The starting design was a 63-residue minibinder directed at an SGNH/GDSL hydrolase family protein from Nocardioides. It laid two helices across a helical face of the target and paired a short strand with one of the target's own. Structures and outcomes alike came from a predictive model, not from measurement.

Target sequence: MRIVLVGDSHLERLGVKGEQVGVAAGALVVNAARGGALAADLAAQVRSQSITPDDVVVVSVGTNDAAPAAATPREAFRTHLAAVVDLVRARRWVYLAPPGVVPGAPGAQGRTNAAISWYSQTAEQVFVARRGAVVDTRDLLEDLGDDAFEDDGLHLTERAYDVLLPPLVTASS

Starting binder: MPYRKPLSDAEREMLREAARHILEDRRRRGSGRPPPTEDELLARLERRLRRGVRIYFTDDDDD

The predicted pose of the binder on its target:
């Protein structure tokens, strides 16, 4: 069994901690996520990994679609996600919901948490319809507050990832 | 659906490690309030995991 990570920087920056998820879940972890990815980028990432029904696919997107510079129309966002879950037959889809941003922080780049929630709700609907799992990252990180985020208010700290590892094992096992 | 299965030993140990790291960070920053114990924070993190991980698949092979 593999756990294949696709999407944006929230999964890309999991880095070597992904191996801990793999050991605990009894799986090899492959990380195809790249910073800046939009929902439109997911199909290429998924195609690059030769997904089989033995693979669990973990998806992180929405943060970049919510940026004013992208402002992906909600129906286009949904269409990209629906296309991805129809593209391959994975054992399971796991959505790692965006953690949000620190409002007004430099890395937020005009994003709001309301906008991010708007995209994450759409993504959740897609993955729930495929009987997947949803990891509610913002809720899981609540005890850390702003300490979940690096100084840019966008990227997660090492301690935030430590909190997310067990939920990722649970959703992927 | 909230996650209801017992956590594996590996999952529980990872949660305890996360609790230790949070407590270490709070000690360094000098919180004005007494910190929770490791066990109290572990229980809180477990409750958050069970609420925050929503599972819609079934394990037909196991059930």
């Amino acid at each position: 069994m593999r756990i294949v990570l696709v999407g944006d920087s929230h999964l890309e920056r999991l880095g070597v901690k992904g191996e801990q998820v793999g050991v605990a879940a009894g799986a090899l972890v492959v990380n195809a996520a790249r910073g800046g990815a939009l929902a439109a980028d997911l199909a290429a990432q998924v195609r690059s990994q030769s997904i089989t029904p033995d693979d669990v696919v973990v998806v992180s997107v929405g943060t970049n679609d919510a940026a004013p510079a992208a402002a992906t129309p909600r129906e286009a966002f949904r269409t990209h996600l629906a296309a991805v879950v129809d593209l391959v037959r994975a054992r399971r889809w796991v959505y790692l919901a965006p953690p949000g941003v620190v409002p007004g922080a430099p890395g937020a780049q005009g994003r709001t948490n309301a906008a991010i929630s708007w995209y994450s709700q759409t993504a959740e609907q897609v993955f729930v319809a495929r009987r997947g799992a949803v990891v509610d990252t913002r809720d899981l990180l609540e005890d850390l507050g702003d300490d979940a985020f690096e100084d840019d208010g966008l990227h997660l700290t090492e301690r935030a990832y430590d909190v997310l590892l067990p939920p990722l094992v649970t959703a992927s096992s | 659906m909230p996650y209801r299965k017992p956590l594996s030993d590996a999952e529980r140990e990872m949660l305890r490690e996360a609790a230790r790291h949070i407590l270490e960070d709070r000690r360094r920053r000098g919180s004005g309030r007494p910190p929770p114990t490791e066990d109290e924070l572990l229980a809180r993190l477990e409750r958050r995991l069970r609420r925050g991980v929503r599972i819609y698949f079934t394990d037909d092979d196991d059930d």

The binder's Met14, Leu15, Leu49 and Val53 covered a largely nonpolar patch around target Pro166 and Pro167. Nearby, binder Asp25 paired with target Arg159, and binder Arg48 with target Asp139, Glu142 and Asp143. Each mutant was made from the best design so far, called the template, which was replaced only when a mutant outranked it. Below, substituted residues belong to the binder and their contact partners to the target.

The first substitution, Arg33Leu, changed a loop residue that had no steady contact with the target. Predicted binding came out stronger than for the starting design, and the mutant became the template. Leu33 also stayed clear of the target. Elsewhere, binder Leu45 and Arg48 gained packing against target Val163 and Leu140, respectively, while some other contacts lapsed, so the benefit was presumably indirect.

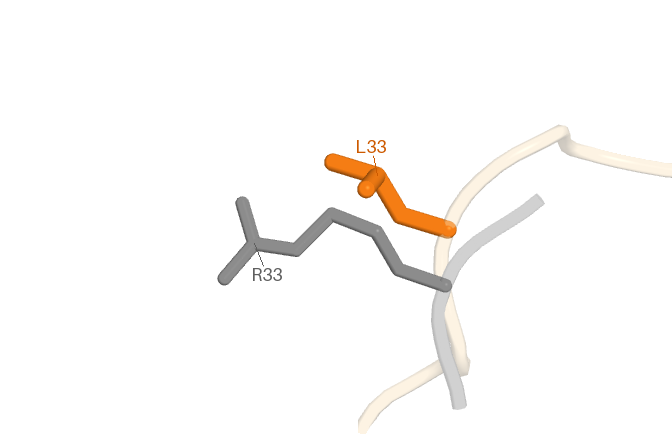
Arg33Leu, with the old side chain gray and the new one orange; target residues, blue in close-ups, are too distant to appear here. The close-ups each come from a single predicted structure, whose polar contacts are dashed; the description keeps to bonds found in a majority of the models.

Arg29His replaced a first-helix arginine that formed a salt bridge with Asp147. The mutant performed worse than the template in the prediction. His29 made no lasting contact, probably because the shorter, mostly neutral histidine could not replace that charge pair.

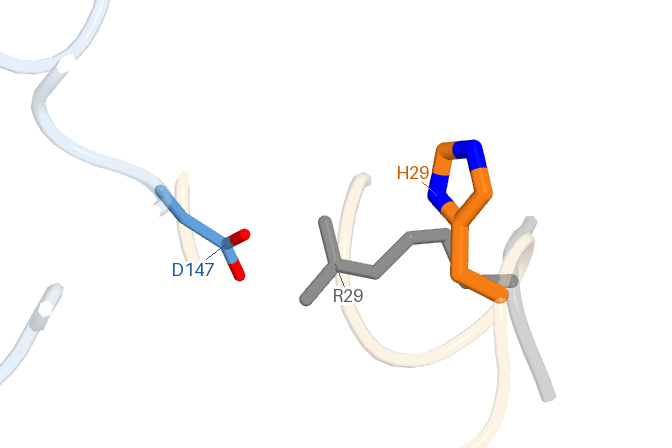
Arg29His beside target Asp147.

His21Trp altered a first-helix residue that lay against Arg159 and hydrogen-bonded to Asp162. The computed verdict was a large impairment. Trp21 still met Arg159 but lost the hydrogen bond, and binder Arg48 lost its salt bridge to target Asp139. The bulky indole may have disturbed the seating of the helices.

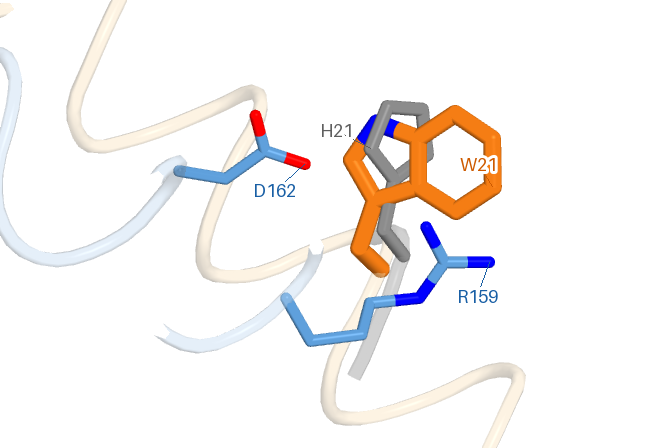
His21Trp with target Arg159 and Asp162.

In Glu11Val+Phe57Asp, the original first-helix glutamate had touched Val169 and hydrogen-bonded to Thr170, while the loop phenylalanine had rested on Arg92 and shared a backbone hydrogen bond with Arg131. The binder's modelled hold tightened, and both substitutions were carried forward. Val11 packed against Pro166 and Val169, and Asp57 formed a salt bridge with Arg92. Valine plausibly suited the nonpolar patch and aspartate the positive charge, but neither was tested alone.

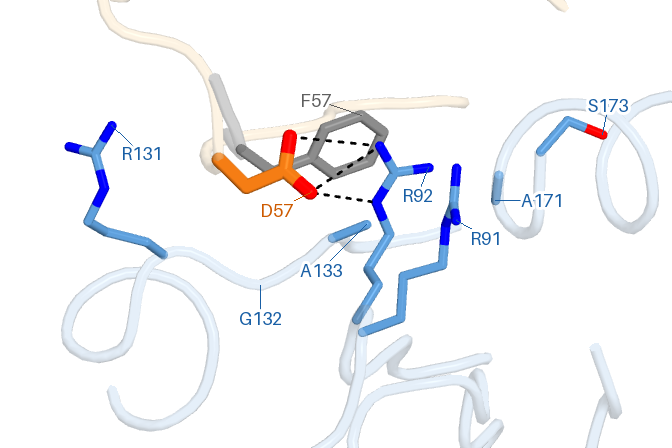
Phe57Asp among target residues including Arg91, Arg92 and Arg131.

His21Gly+Thr58Pro removed the histidine contacting Arg159 and Asp162, along with a loop threonine whose backbone bonded to Arg131. Predicted binding was judged equivalent to the template's. Gly21 made a backbone hydrogen bond to Arg159 and Pro58 leaned on Arg131, perhaps making up for the lost contacts.

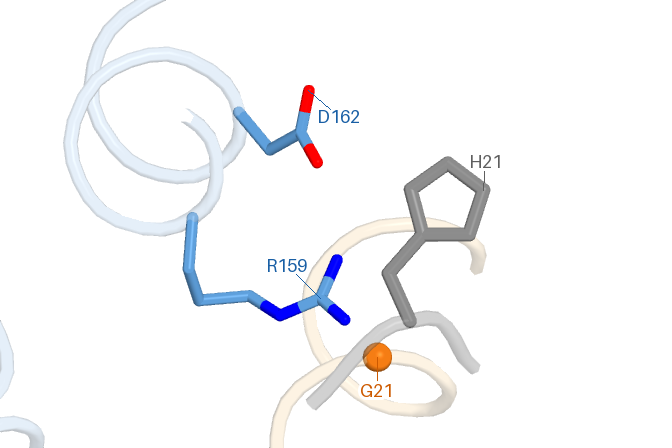
His21Gly with target Arg159 and Asp162.

Leu15Tyr+His21Gly combined the same histidine replacement with a change to the leucine resting on Pro166. Computed binding came out about equal to the template's. Tyr15 spread across Val163, Pro166 and Pro167, and Gly21 again bonded to Arg159. The wider coverage brought no evident net gain.

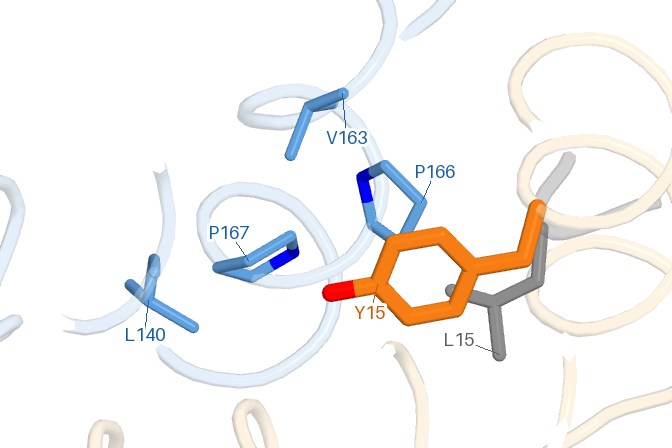
Leu15Tyr with target Leu140, Val163, Pro166 and Pro167.

Val11Met+Arg54Leu exchanged the valine on Pro166 and Val169 and a strand arginine that paired with Glu124. This mutant was predicted to perform worse than the template. Met11 kept the valine's partners and added Thr170, while Leu54 retained the backbone hydrogen bond to Val134 but could not form the salt bridge. That loss was a plausible cause, although the methionine may have contributed.

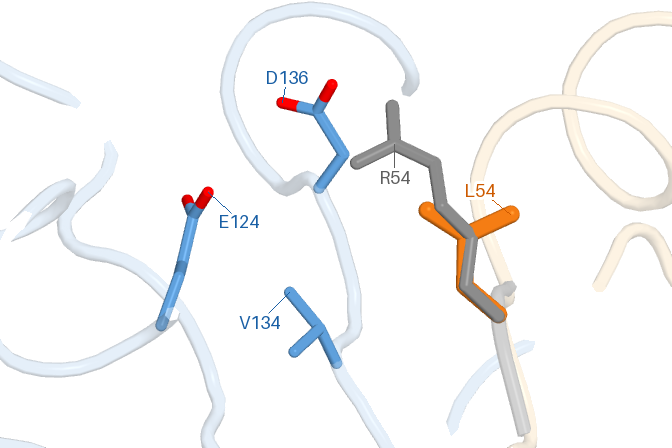
Arg54Leu with target Glu124, Val134 and Asp136.

Asp25His+Tyr56Phe changed the aspartate paired with Arg159 and a loop tyrosine lying on Val128, Arg131 and Gly132. The verdict for predicted binding was essentially no change. His25 hydrogen-bonded to Asp147 and Arg159, possibly offsetting the lost salt bridge. Phe56 preserved the tyrosine's contacts, suggesting that the hydroxyl was dispensable.

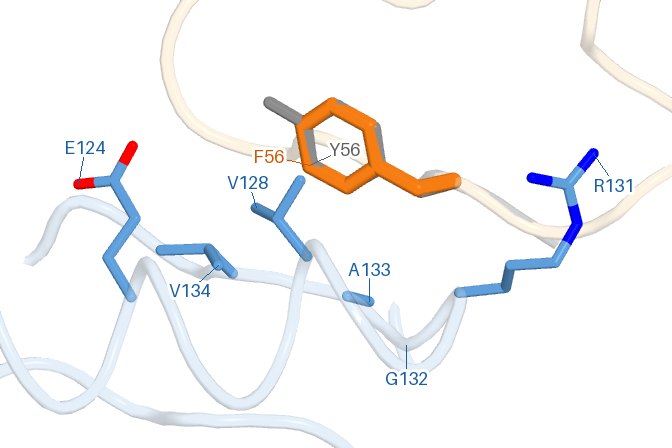
Tyr56Phe among target residues including Val128, Arg131 and Gly132.

Asp25Ala+Tyr56Lys replaced the same partners of Arg159 and the Val128 region. The binder's hold loosened in the model. Ala25 touched Arg159 without pairing with its charge, Lys56 only grazed Arg131, and binder Asp57 lost its bridge to target Arg92. Lysine probably made a poor substitute for a ring beside an arginine, but the two effects could not be separated.

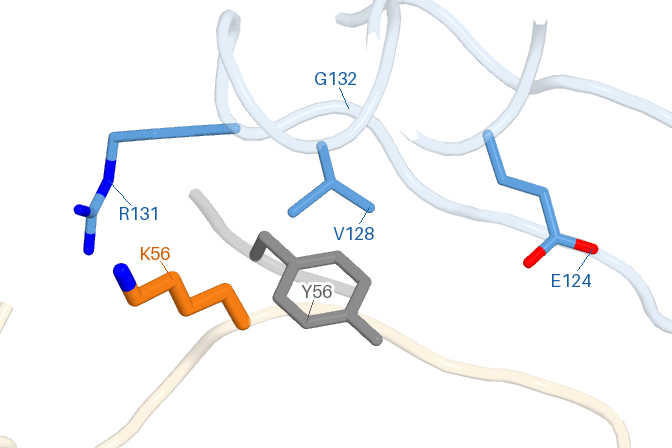
Tyr56Lys with target Glu124, Val128, Arg131 and Gly132.

His21Gly on its own removed the side chain that met Arg159 and Asp162. Its computed binding was judged comparable to the template's. The glycine backbone again bonded to Arg159, and binder Ile22 gained contact with that arginine. The histidine's hydrogen bond to Asp162 thus appeared replaceable.

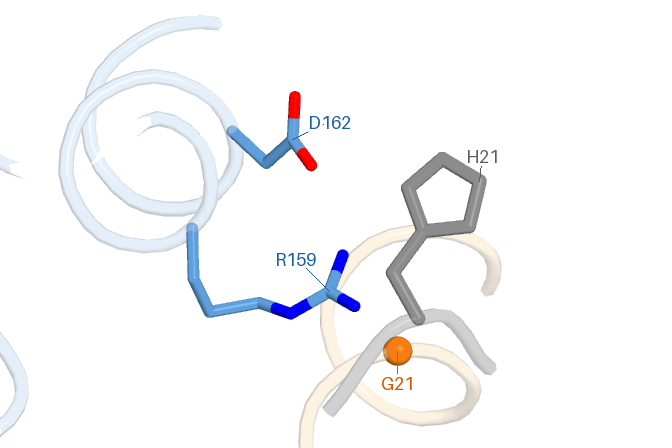
His21Gly beside target Arg159 and Asp162.

His21Gln put a flexible amide in place of the same histidine. Binding was predicted to be about as strong as the template's. Gln21 lay against Arg159 without bonding to Asp162, which pointed to bulk, rather than the missing bond, as tryptophan's problem.

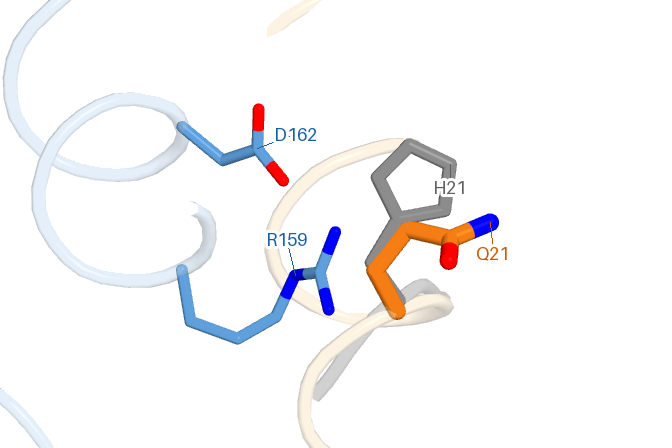
His21Gln with target Arg159 and Asp162.

Val53Phe enlarged a strand residue seated against Pro167 and Ala171. The mutant performed far worse than the template in the calculation. Phe53 touched Ala133, Thr170 and Ala171 but not Pro167, and binder Leu49 lost contact with target Thr170. The ring was probably too large for the valine's niche.

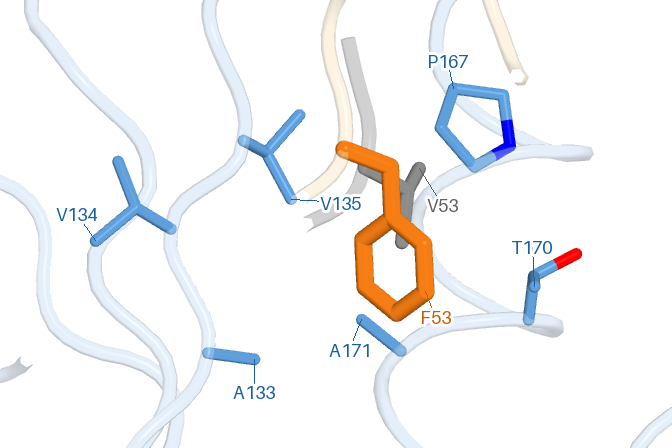
Val53Phe among target residues including Ala133, Pro167, Thr170 and Ala171.

Ile55Thr+Thr58Glu altered a strand isoleucine lying on Arg92 and Ala133 and the threonine whose backbone bonded to Arg131. The computed verdict was little or no change. Thr55 merely brushed the isoleucine's partners, Glu58 found no steady partner, and binder Tyr56 parted from target Gly132. This edge of the interface seemed forgiving.

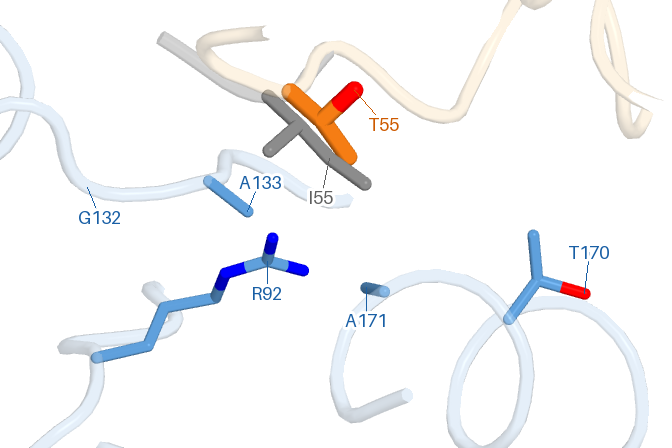
Ile55Thr among target residues including Arg92 and Ala133.

Pro34Ala replaced a loop proline that made no regular contact with the target. The predicted hold stayed much the same. Ala34 was equally uninvolved, and the proline's rigidity was apparently unnecessary.

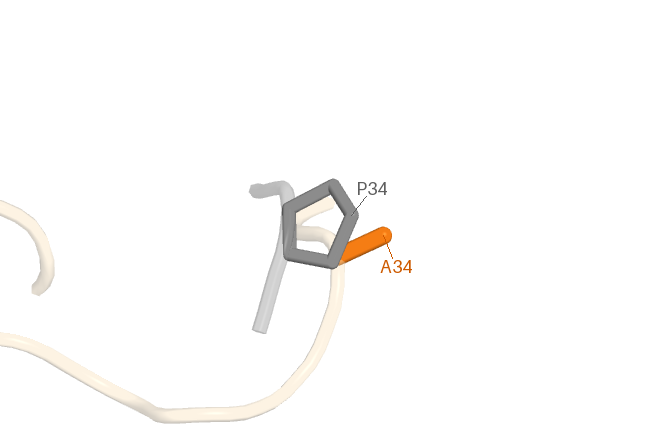
Pro34Ala, with no target residue near enough to be drawn.

Ile55Met exchanged the branched side chain on Arg92 and Ala133 for a longer, unbranched one. Modelled binding was judged equivalent. Met55 kept those partners and also reached Ala171, again suggesting a tolerant position.

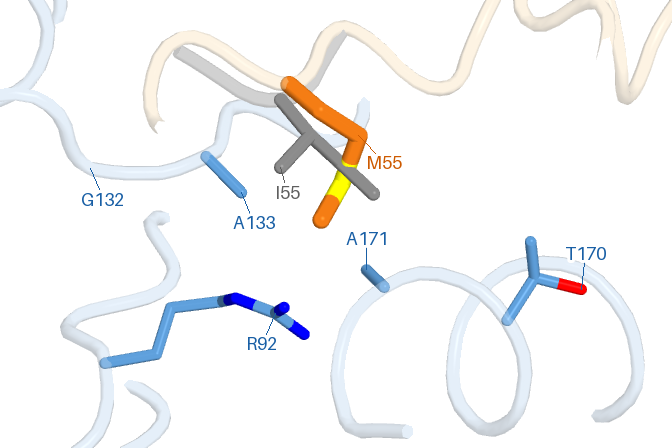
Ile55Met among target residues including Arg92, Ala133 and Ala171.

Leu15Phe+Leu45Asn changed a leucine in each helix, the first touching Pro166 and the second Val163. Predicted binding came out far weaker than the template's. Phe15 stayed on Pro166, but Asn45 had no stable target contact, and binder Ile22 left target Leu144. Since a ring at position 15 had been tolerated in Leu15Tyr+His21Gly, the polar asparagine was the likelier cause, though it was not tested alone.

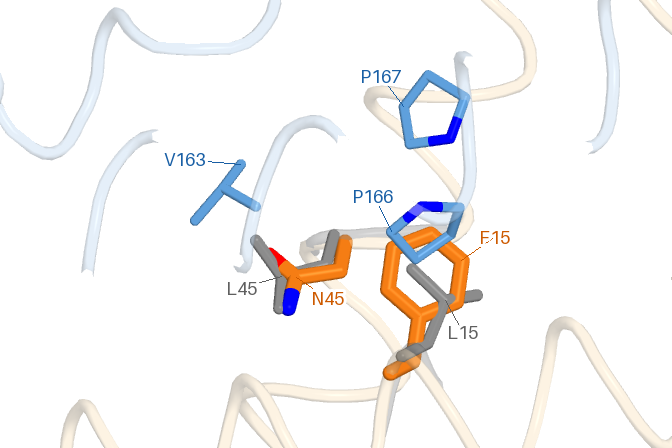
Leu15Phe+Leu45Asn with target Val163, Pro166 and Pro167.

Met14Phe+Arg54Tyr replaced a first-helix methionine nestled among Gln20, Ala24, Leu165, Pro166 and Val169, together with the arginine paired with Glu124. The mutant was predicted to perform far worse than the template. Phe14 kept the same neighbours, and Tyr54 lay on Val134 with its backbone bond intact but no salt bridge. The missing charge pair, a rigid ring in the methionine's place, or both could have been responsible.

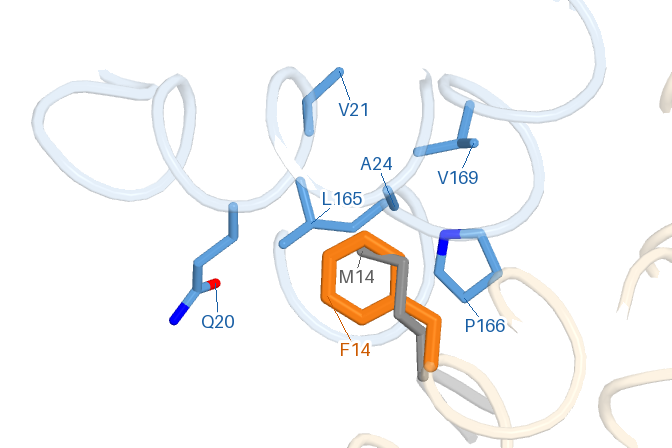
Met14Phe with target Gln20, Val21, Ala24, Leu165, Pro166 and Val169.

Gly52Phe added a side chain at the end of the second helix, where glycine shared a backbone hydrogen bond with Asp136. The prediction showed no appreciable change in binding. Phe52 kept that bond and packed against Asp136, Asp139 and Leu140, but binder Arg48 and Arg51 lost their salt bridges to target Asp139. Gains and losses may have cancelled.

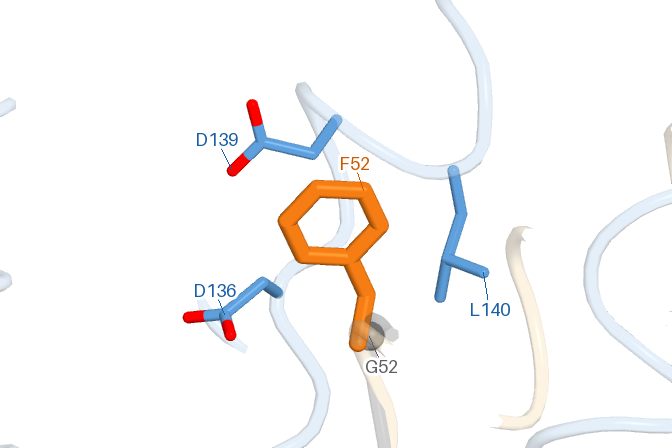
Gly52Phe with target Asp136, Asp139 and Leu140.

Met14Leu shortened the side chain that spanned from Gln20 and Ala24 to Leu165, Pro166 and Val169. The binder's computed hold remained about level. Leu14 touched only Leu165 and Pro166, so methionine's longer reach seemed inessential.

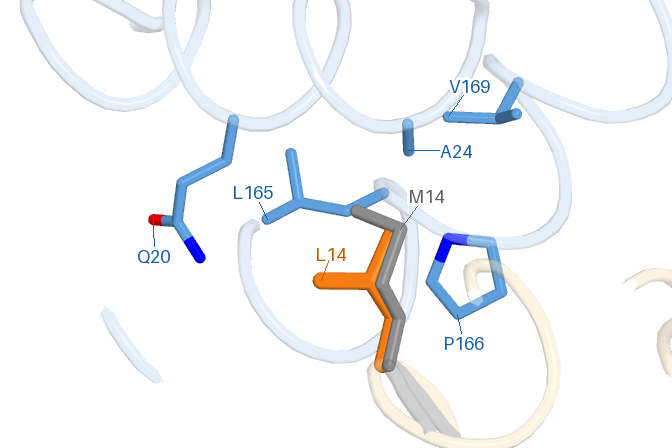
Met14Leu with target Gln20, Ala24, Leu165, Pro166 and Val169.

The best design overall was Glu11Val+Arg33Leu+Phe57Asp, which had a confidently modelled interface and was predicted to bind better than the starting design.

Final binder: MPYRKPLSDAVREMLREAARHILEDRRRRGSGLPPPTEDELLARLERRLRRGVRIYDTDDDDD

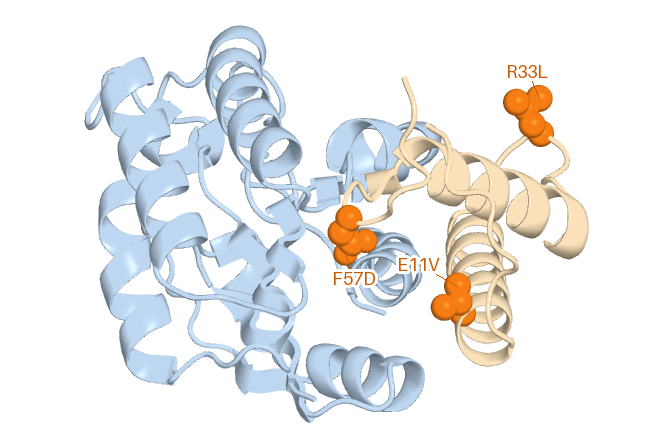
The final complex, with the target pale blue, the binder pale orange and the side chains that differ from the start as orange spheres.

For this target, the predictions favored moderately sized aliphatic side chains over the patch from Val163 to Ala171, supplied by binder Val11, Met14 or Leu14, Leu15, Leu45, Leu49 and especially Val53. Around that patch they favored complementary charges, most clearly binder Arg29 facing target Asp147. Paired substitutions also supported binder Arg54 facing target Glu124, binder Asp57 facing target Arg92, a polar partner for target Arg159 at position 25, and an aromatic ring at 56. Leucine was preferred to arginine at 33, for reasons that direct contacts did not explain, while positions 34, 52, 55 and 58 tolerated the changes tried. The predictions argued against large rings at 21 and 53, against removing salt bridges without compensation and, less certainly, against a polar residue at 45.